# Designing a minibinder for an acyl-CoA thioesterase

The binder covers an exposed β-strand, the neighbouring face of the sheet and nearby helical patches on an acyl-CoA thioesterase from Bradyrhizobium.

Target sequence: MDQEVRDRIADCSFRIYHRDIDMRGLVHTGTYVAYFESAANDMLRRSGVLGFFKPQPGAFAWVVRRVELTFHRPLAIDDLLHVSVTVARVGKSSLLFDGRIDRDGDALGDDPSVSASIVWVYVDASAQGAAPIPDEARAALLPLASTG

Starting minibinder, 86 residues: RLTLLVRNRFFYRDKDDNGKQRSGELIAKVTVDGDKATAEIKEIKGVKNAENAKVVSAKIVKDGKDVYVNRTIDIKGQRHFFSVEL

Computed backbone of the complex, before any changes:
């Protein structure tokens, strides 16, 4: 049996590459959205709930309703980023994610480089509006939400 | 038996500072023996007064071919979810 202690980093991390930089030398704003989406999917996968977000039968779907980013510090090519996403609230038809990006090497406890608030909504396109999150999905999501 | 020393970054809202978002790092020893998982907190960095932190649960979760150890840990009165892939 394997009795060796293995060191493992369990963060969702991204390095800023040249392709991520716009003509002004800044990271494309859309790149940050992609990082947060990737980190959200990774958190949901590791939690065993990602299957609830795959294509839904009929006219039901999960949609991104709102993405709010706040840029506190500049980031540059070759910076290593740690992207963290948590479920902040499970609503009747919505999920609120809270997120941040920290640059590797910055002190713990500092303000983030980027902070995010993201809302996904469960919708019924045939009713042209929000639909209640299915009971099974809601029960699986509630334990992931931070309390306090 | 598999033993991992796992580092997870996380963030929390600091109730003592108007809910300001702050980052921390959890270092935990995760042990998997058969179908059972346990976790031991080794260190929490970046969080003041975290000495009463405790593991609420640790369990193995499978998603297709992927296997994770998922832990809920109470840190300073807030529950945090941590995952590591085996």
């Amino acid at each position: 049996m394997d009795q060796e202690v293995r060191d493992r980093i369990a963060d969702c991390s991204f390095r800023i590459y040249h392709r991520d930089i716009d003509m002004r030398g800044l990271v494309h704003t859309g790149t940050y959205v992609a990082y947060f989406e990737s980190a959200a999917n990774d958190m949901l996968r590791r939690s065993g709930v990602l299957g609830f977000f795959k294509p839904q039968p009929g006219a039901f779907a999960w949609v991104v309703r709102r993405v709010e980013l706040t840029f506190h510090r500049p980031l540059a090519i070759d910076d290593l980023l740690h992207v963290s996403v948590t479920v902040a609230r499970v609503g009747k038809s919505s999920l609120l994610f809270d997120g941040r990006i920290d640059r590797d090497g910055d002190a713990l406890g500092d303000d983030p480089s980027v902070s995010a608030s993201i809302v996904w909504v469960y919708v019924d396109a045939s009713a042209q509006g929000a639909a209640p999150i299915p009971d099974e999905a809601r029960a699986a999501l509630l334990p992931l939400a931070s309390t306090g | 038996r598999l033993t991992l020393l796992v580092r997870n970054r996380f963030f929390y809202r600091d109730k003592d500072d108007n809910g300001k978002q702050r980052s921390g790092e959890l270092i935990a020893k995760v042990t998997v023996d058969g179908d059972k998982a346990t976790a031991e907190i080794k260190e929490i960095k970046g969080v003041k007064n975290a000495e009463n932190a405790k593991v609420v649960s640790a369990k193995i979760v499978k998603d297709g071919k992927d296997v994770y150890v998922n832990r809920t840990i109470d840190i300073k009165g807030q529950r945090h979810f941590f995952s590591v892939e085996l």

All structures and effects on binding described here come from computation, not experiment. Each round makes swaps in the parent sequence, the best binder so far, and is compared with it. Residues belong to the binder unless marked as the target's.

## Along the binder's first strand

Round 1. L5 pairs its backbone with target R6 and R8, N8 grazes target A10 and D11, and F11 lies on the target's sheet around T86 and G99. What do L5M, N8Q and F11M do together?

Prediction: The design scores level with the parent, which stays. M5 keeps the pairing, Q8 rests on target A10, and M11 covers much the same patch, suggesting that a flexible hydrophobic chain can replace the ring.

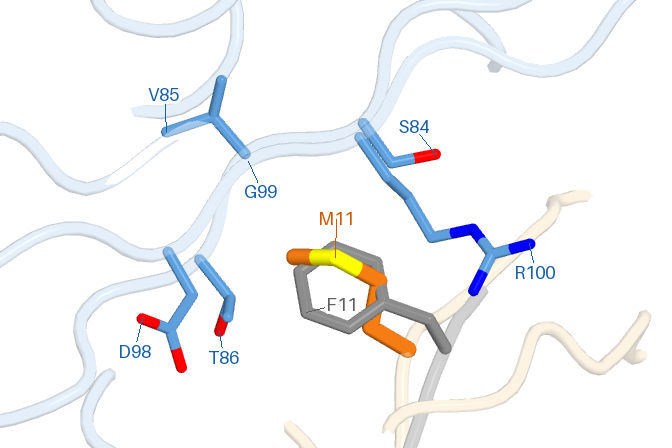
F11M by target S84, T86 and D98–R100, with the old side chain gray, the new one orange and target residues blue. Only one of the repeated predictions is pictured each time, with dashes for its possible hydrogen bonds; the text follows the consensus of the predictions, so the two can differ.

Round 2. L4 leans on target R6. How does L4D fare?

Prediction: Binding is impaired. D4 forms salt bridges with target R6 and R8, but L2 loses its contact with that R6. Exposed charge pairs may not repay the lost nonpolar packing.

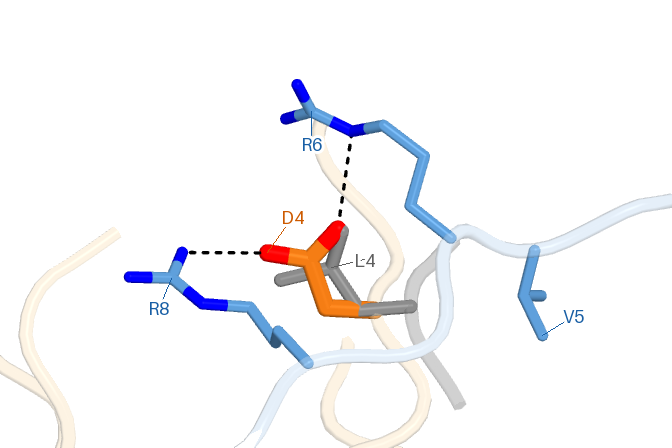
L4D beside target V5, R6 and R8.

Round 3. R9 lies against target H82 and holds target D11 through a salt bridge and a backbone hydrogen bond. What follows from R9Q?

Prediction: The design is far less likely to bind, by the model. Q9 hardly reaches either partner, and L2 and T3 also lose contacts. The long, positive arginine probably anchors this strand.

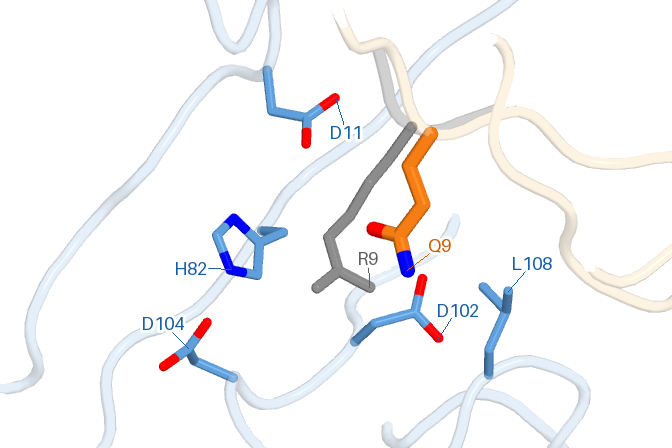
R9Q near target D11, H82 and D102.

## The sheet face and the interface margins

Round 4. Q21 hydrogen-bonds to target D98, and meets target R100 through packing and a backbone hydrogen bond. What about Q21K?

Prediction: It scores below the parent. K21 makes a salt bridge with target D98 but lets go of target R100, suggesting that one charge pair cannot replace contact with both.

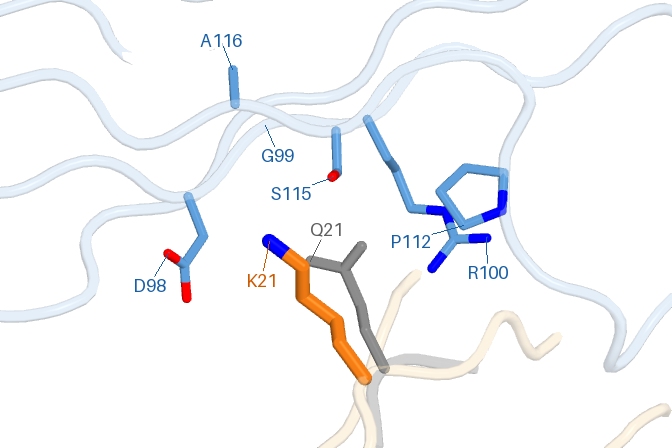
Q21K among target D98, G99 and R100.

Round 5. G64 has no lasting target contact, N70 hydrogen-bonds to the backbone of target R46, and E85's backbone bonds to target R8. What do G64V, N70S and E85R bring?

Prediction: The trio impairs binding. V64 stays clear of the target and S70 keeps the bond. R85 bonds to target R6 instead and brings positive charge near target R8. Repulsion is plausible, though no swap is tested alone.

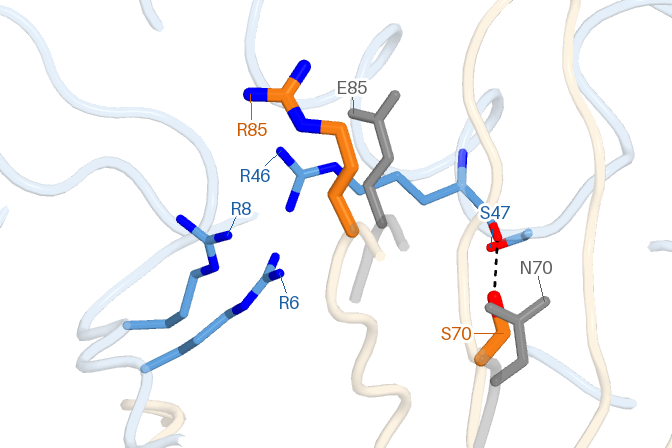
N70S and E85R with target R6, R8 and R46.

Round 6. N8 skims target A10 and D11, K15 brushes target G148, and Q21 links target D98 and R100. How do N8Q, K15D and Q21W compare?

Prediction: By the model, binding becomes less likely. Q8 meets target A10 and D15 has no stable partner. W21 rests on target D98 without glutamine's hydrogen bonds, and R13 loses its salt bridge to that aspartate. Disrupting this polar network may explain the drop.

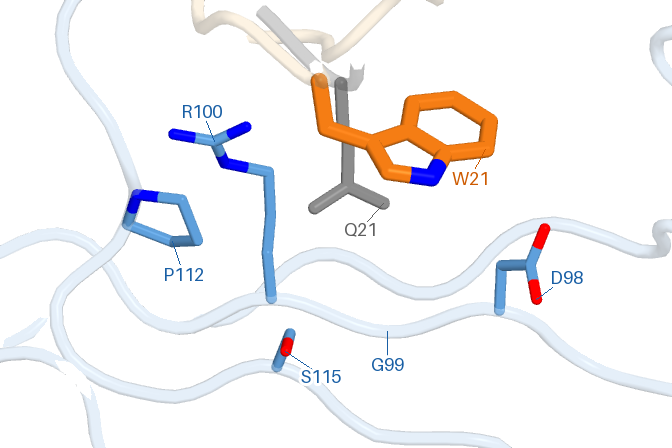
Q21W beside target D98 and R100.

## The paired strand edge

Round 7. L5 bonds backbone to backbone with target R6 and R8. What is the effect of L5Y?

Prediction: Binding is essentially unchanged, and the parent stays. Y5 preserves the pairing and adds contact with target V5. As with methionine, the backbone seems to matter more than the side chain.

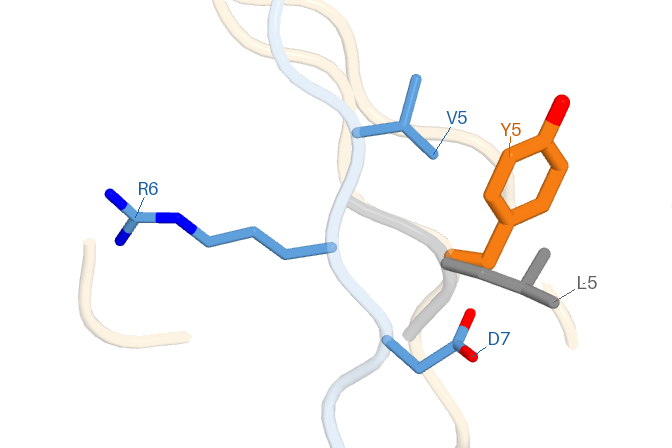
L5Y alongside target V5, R6 and D7.

Round 8. T3 touches target V5 and pairs with the backbone of target R6. Where does T3W lead?

Prediction: The design scores below the parent. W3 spreads over target Q3, E4 and V5, but its backbone bond disappears, as does L2's packing. The bulky ring may pry the strand's end away.

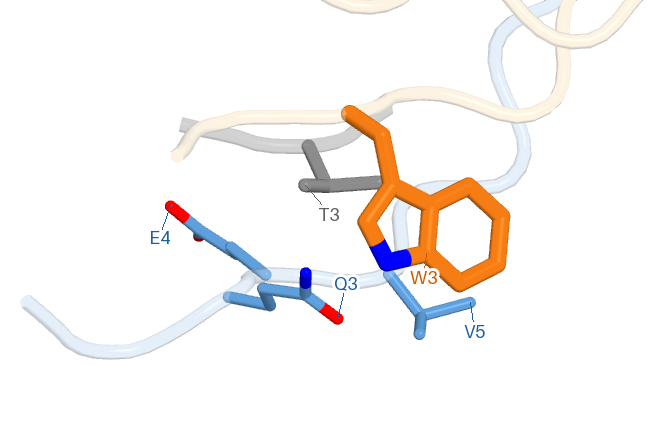
T3W with target Q3, E4 and V5.

## Around the target's sheet and adjoining loops

Round 9. F11 covers the target's sheet, S23 hydrogen-bonds to the backbone of target G109, and Q78 has no persistent contact. What comes of F11L, S23R and Q78D?

Prediction: Together they impair binding. L11 retains the sheet contacts and D78 touches target T147. R23 forms a salt bridge with target D102 but sits near positive target R100, which loses Q21's packing. Crowding or repulsion there could contribute.

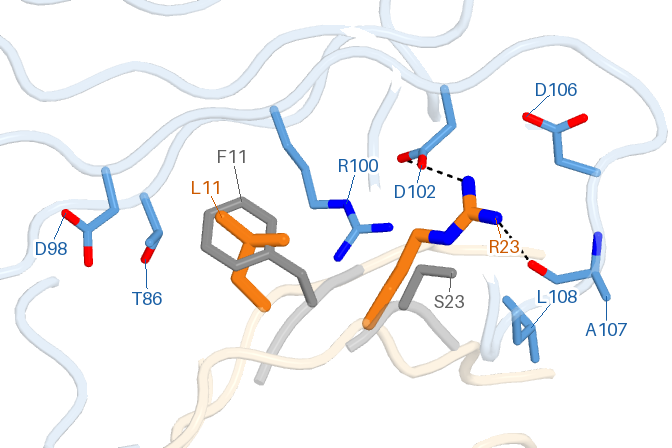
F11L and S23R near target T86, R100, D102 and L108.

Round 10. Q21 engages both target D98 and R100. How does Q21E perform?

Prediction: It is less likely to bind, by the model. E21 pairs with target R100 but puts negative charge beside target D98, which loses its salt bridge to R13. Between opposite charges, a neutral amide appears to fit better than either charge tried.

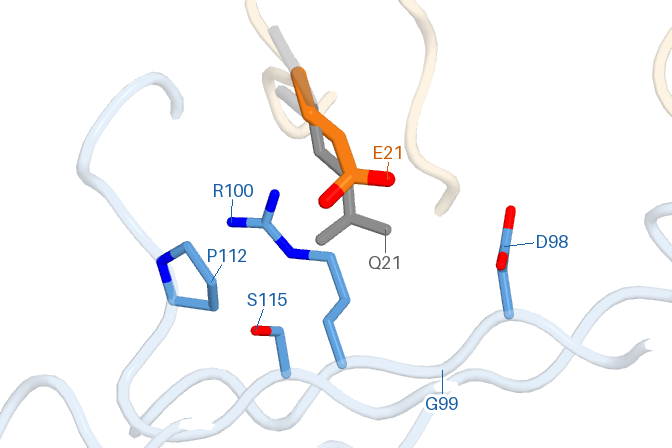
Q21E by target D98 and R100.

Round 11. L2 rests on target R6, R9 holds target D11 and H82, and L86 just reaches target R8. What happens with L2V, R9Y and L86H?

Prediction: The combination scores below the parent. V2 makes only glancing contact, as does H86. Y9 keeps the backbone bond and touches more residues, but lacks the salt bridge. That fits round 3, although the other swaps may share responsibility.

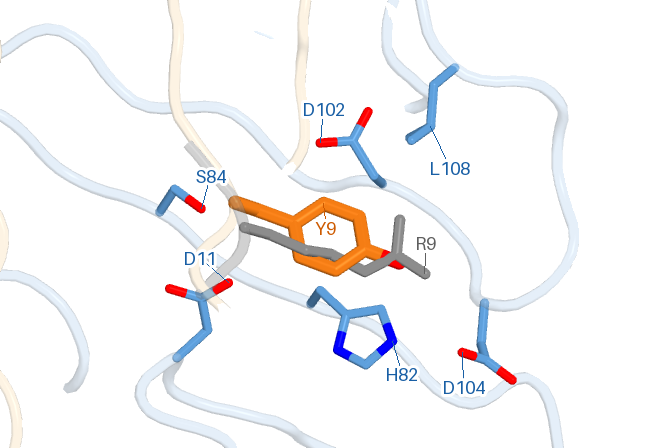
R9Y amid target D11, H82, D102 and L108.

Round 12. F11 sits on the target's sheet, S23 bonds to target G109, and T72 has no regular partner. What do F11M, S23A and T72L produce?

Prediction: Binding improves, and all three swaps enter the parent sequence. M11 lies on target D98, G99 and R100, A23 lightly touches target R100 and the nearby loop, and L72 grazes target P143. These contacts do not explain the gain, and no single swap can be credited.

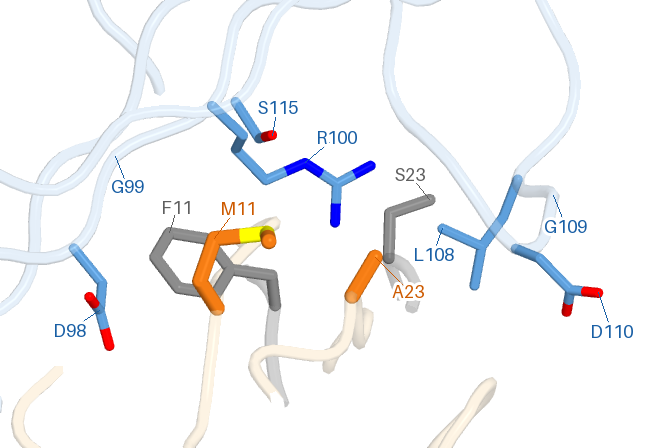
F11M and S23A with target D98, G99, R100 and L108.

## The second strand and the helical patch

Round 13. G24's backbone hydrogen-bonds to target R100. What does G24Y change?

Prediction: The design scores far below the parent. Y24 makes no lasting target contact, and R13's salt bridge to target D98 disappears. The strand may need glycine's small size or backbone freedom.

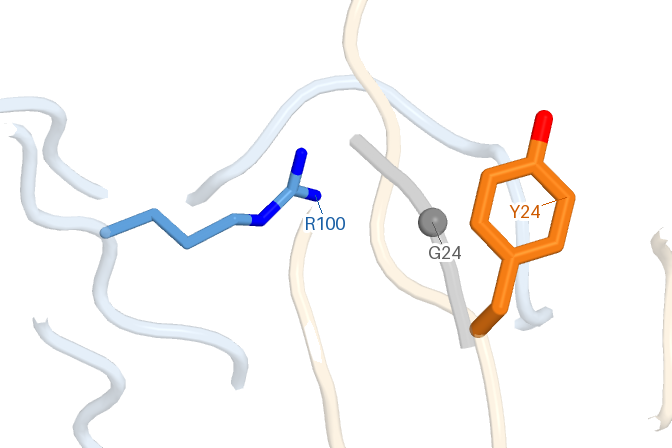
G24Y near target R100.

Round 14. F81 nestles against target S47 and L144. What results from F81Y?

Prediction: Binding becomes less likely, by the model. Y81 touches target P143 and L144 but leaves target S47. The added hydroxyl may displace the ring from a largely nonpolar spot.

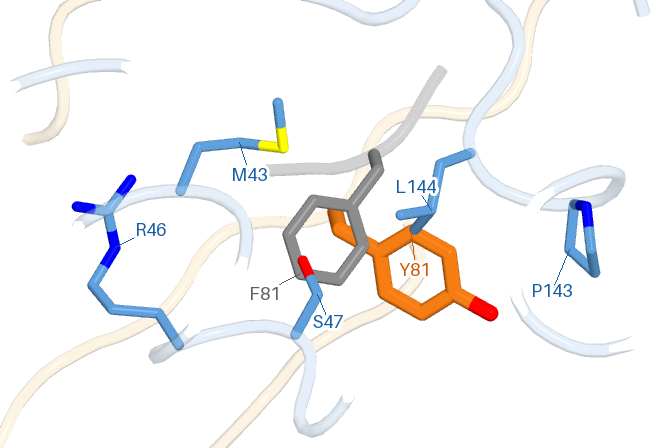
F81Y among target M43, S47, P143 and L144.

Round 15. E25 only brushes target L108. How about E25R?

Prediction: It scores above the parent and is carried forward. R25 is just as peripheral, but R9 regains packing against target D11 and H82, and L4 reaches target R8. Positive charge may suit the acidic surroundings, though no new salt bridge shows this.

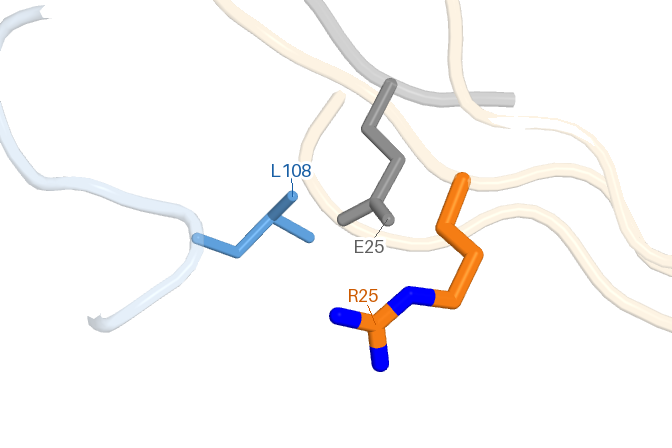
E25R beside target L108.

Round 16. N8 grazes target A10 and D11, A23 rests on target R100, and G24 skims target L108. What do N8L, A23V and G24I yield?

Prediction: Binding is severely impaired, and the swaps are dropped. The model cannot place the binder reliably, so new contacts cannot be read. Losing glycine is a suspect, given round 13, but is not isolated here.

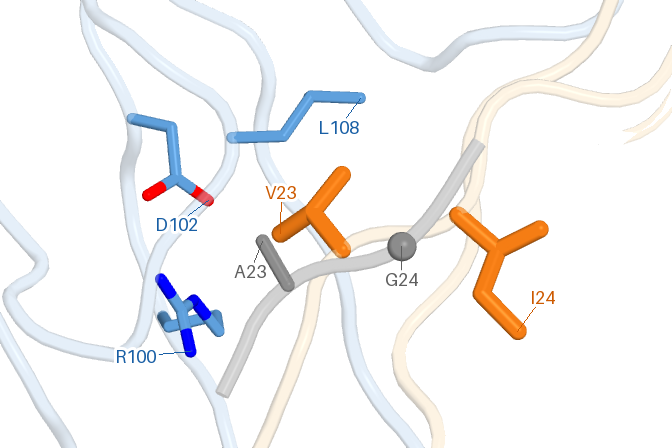
A23V and G24I with target R100, D102 and L108.

## What this target wants

The best design comes from round 15 and carries F11M, S23A, E25R and T72L. It has a confidently modelled interface and is predicted to be far more likely to bind than the starting design.

Final sequence: RLTLLVRNRFMYRDKDDNGKQRAGRLIAKVTVDGDKATAEIKEIKGVKNAENAKVVSAKIVKDGKDVYVNRLIDIKGQRHFFSVEL

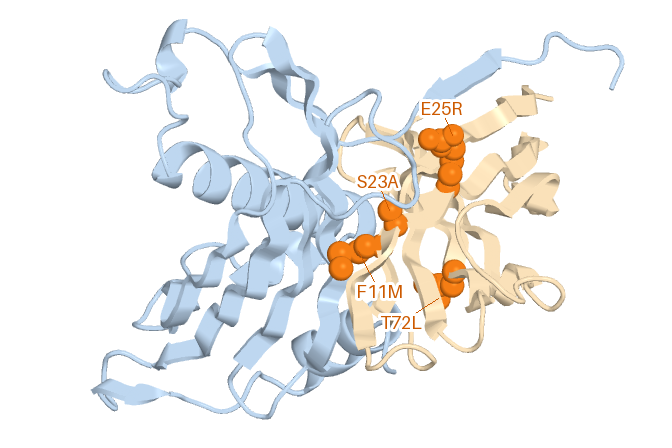
The whole final complex, with the target pale blue, the binder pale orange and side chains that differ from the start as orange spheres.

The predictions favor a first strand that pairs through binder positions 3, 5 and 7 with target R6, R8 and A10. Position 5 tolerates varied hydrophobic side chains, while threonine at 3 and leucine at 4 fare better than the alternatives tried. Arginine at 9 supplies the salt bridge to target D11.

On the sheet face, they favor methionine or phenylalanine at 11, R13 paired with target D98, and neutral Q21 linking target D98 and R100. The best design follows this with small A23 and G24, then positive R25. At the helices, it sets F81 against target M43, S47 and L144, with Y68, N70 and S83 around target R46.

The predictions argue against bulk at 3 or 24, charge at 21, a hydroxyl on the ring at 81, and removing the charge at 9. They also discourage trading existing packing or backbone hydrogen bonds for a new salt bridge.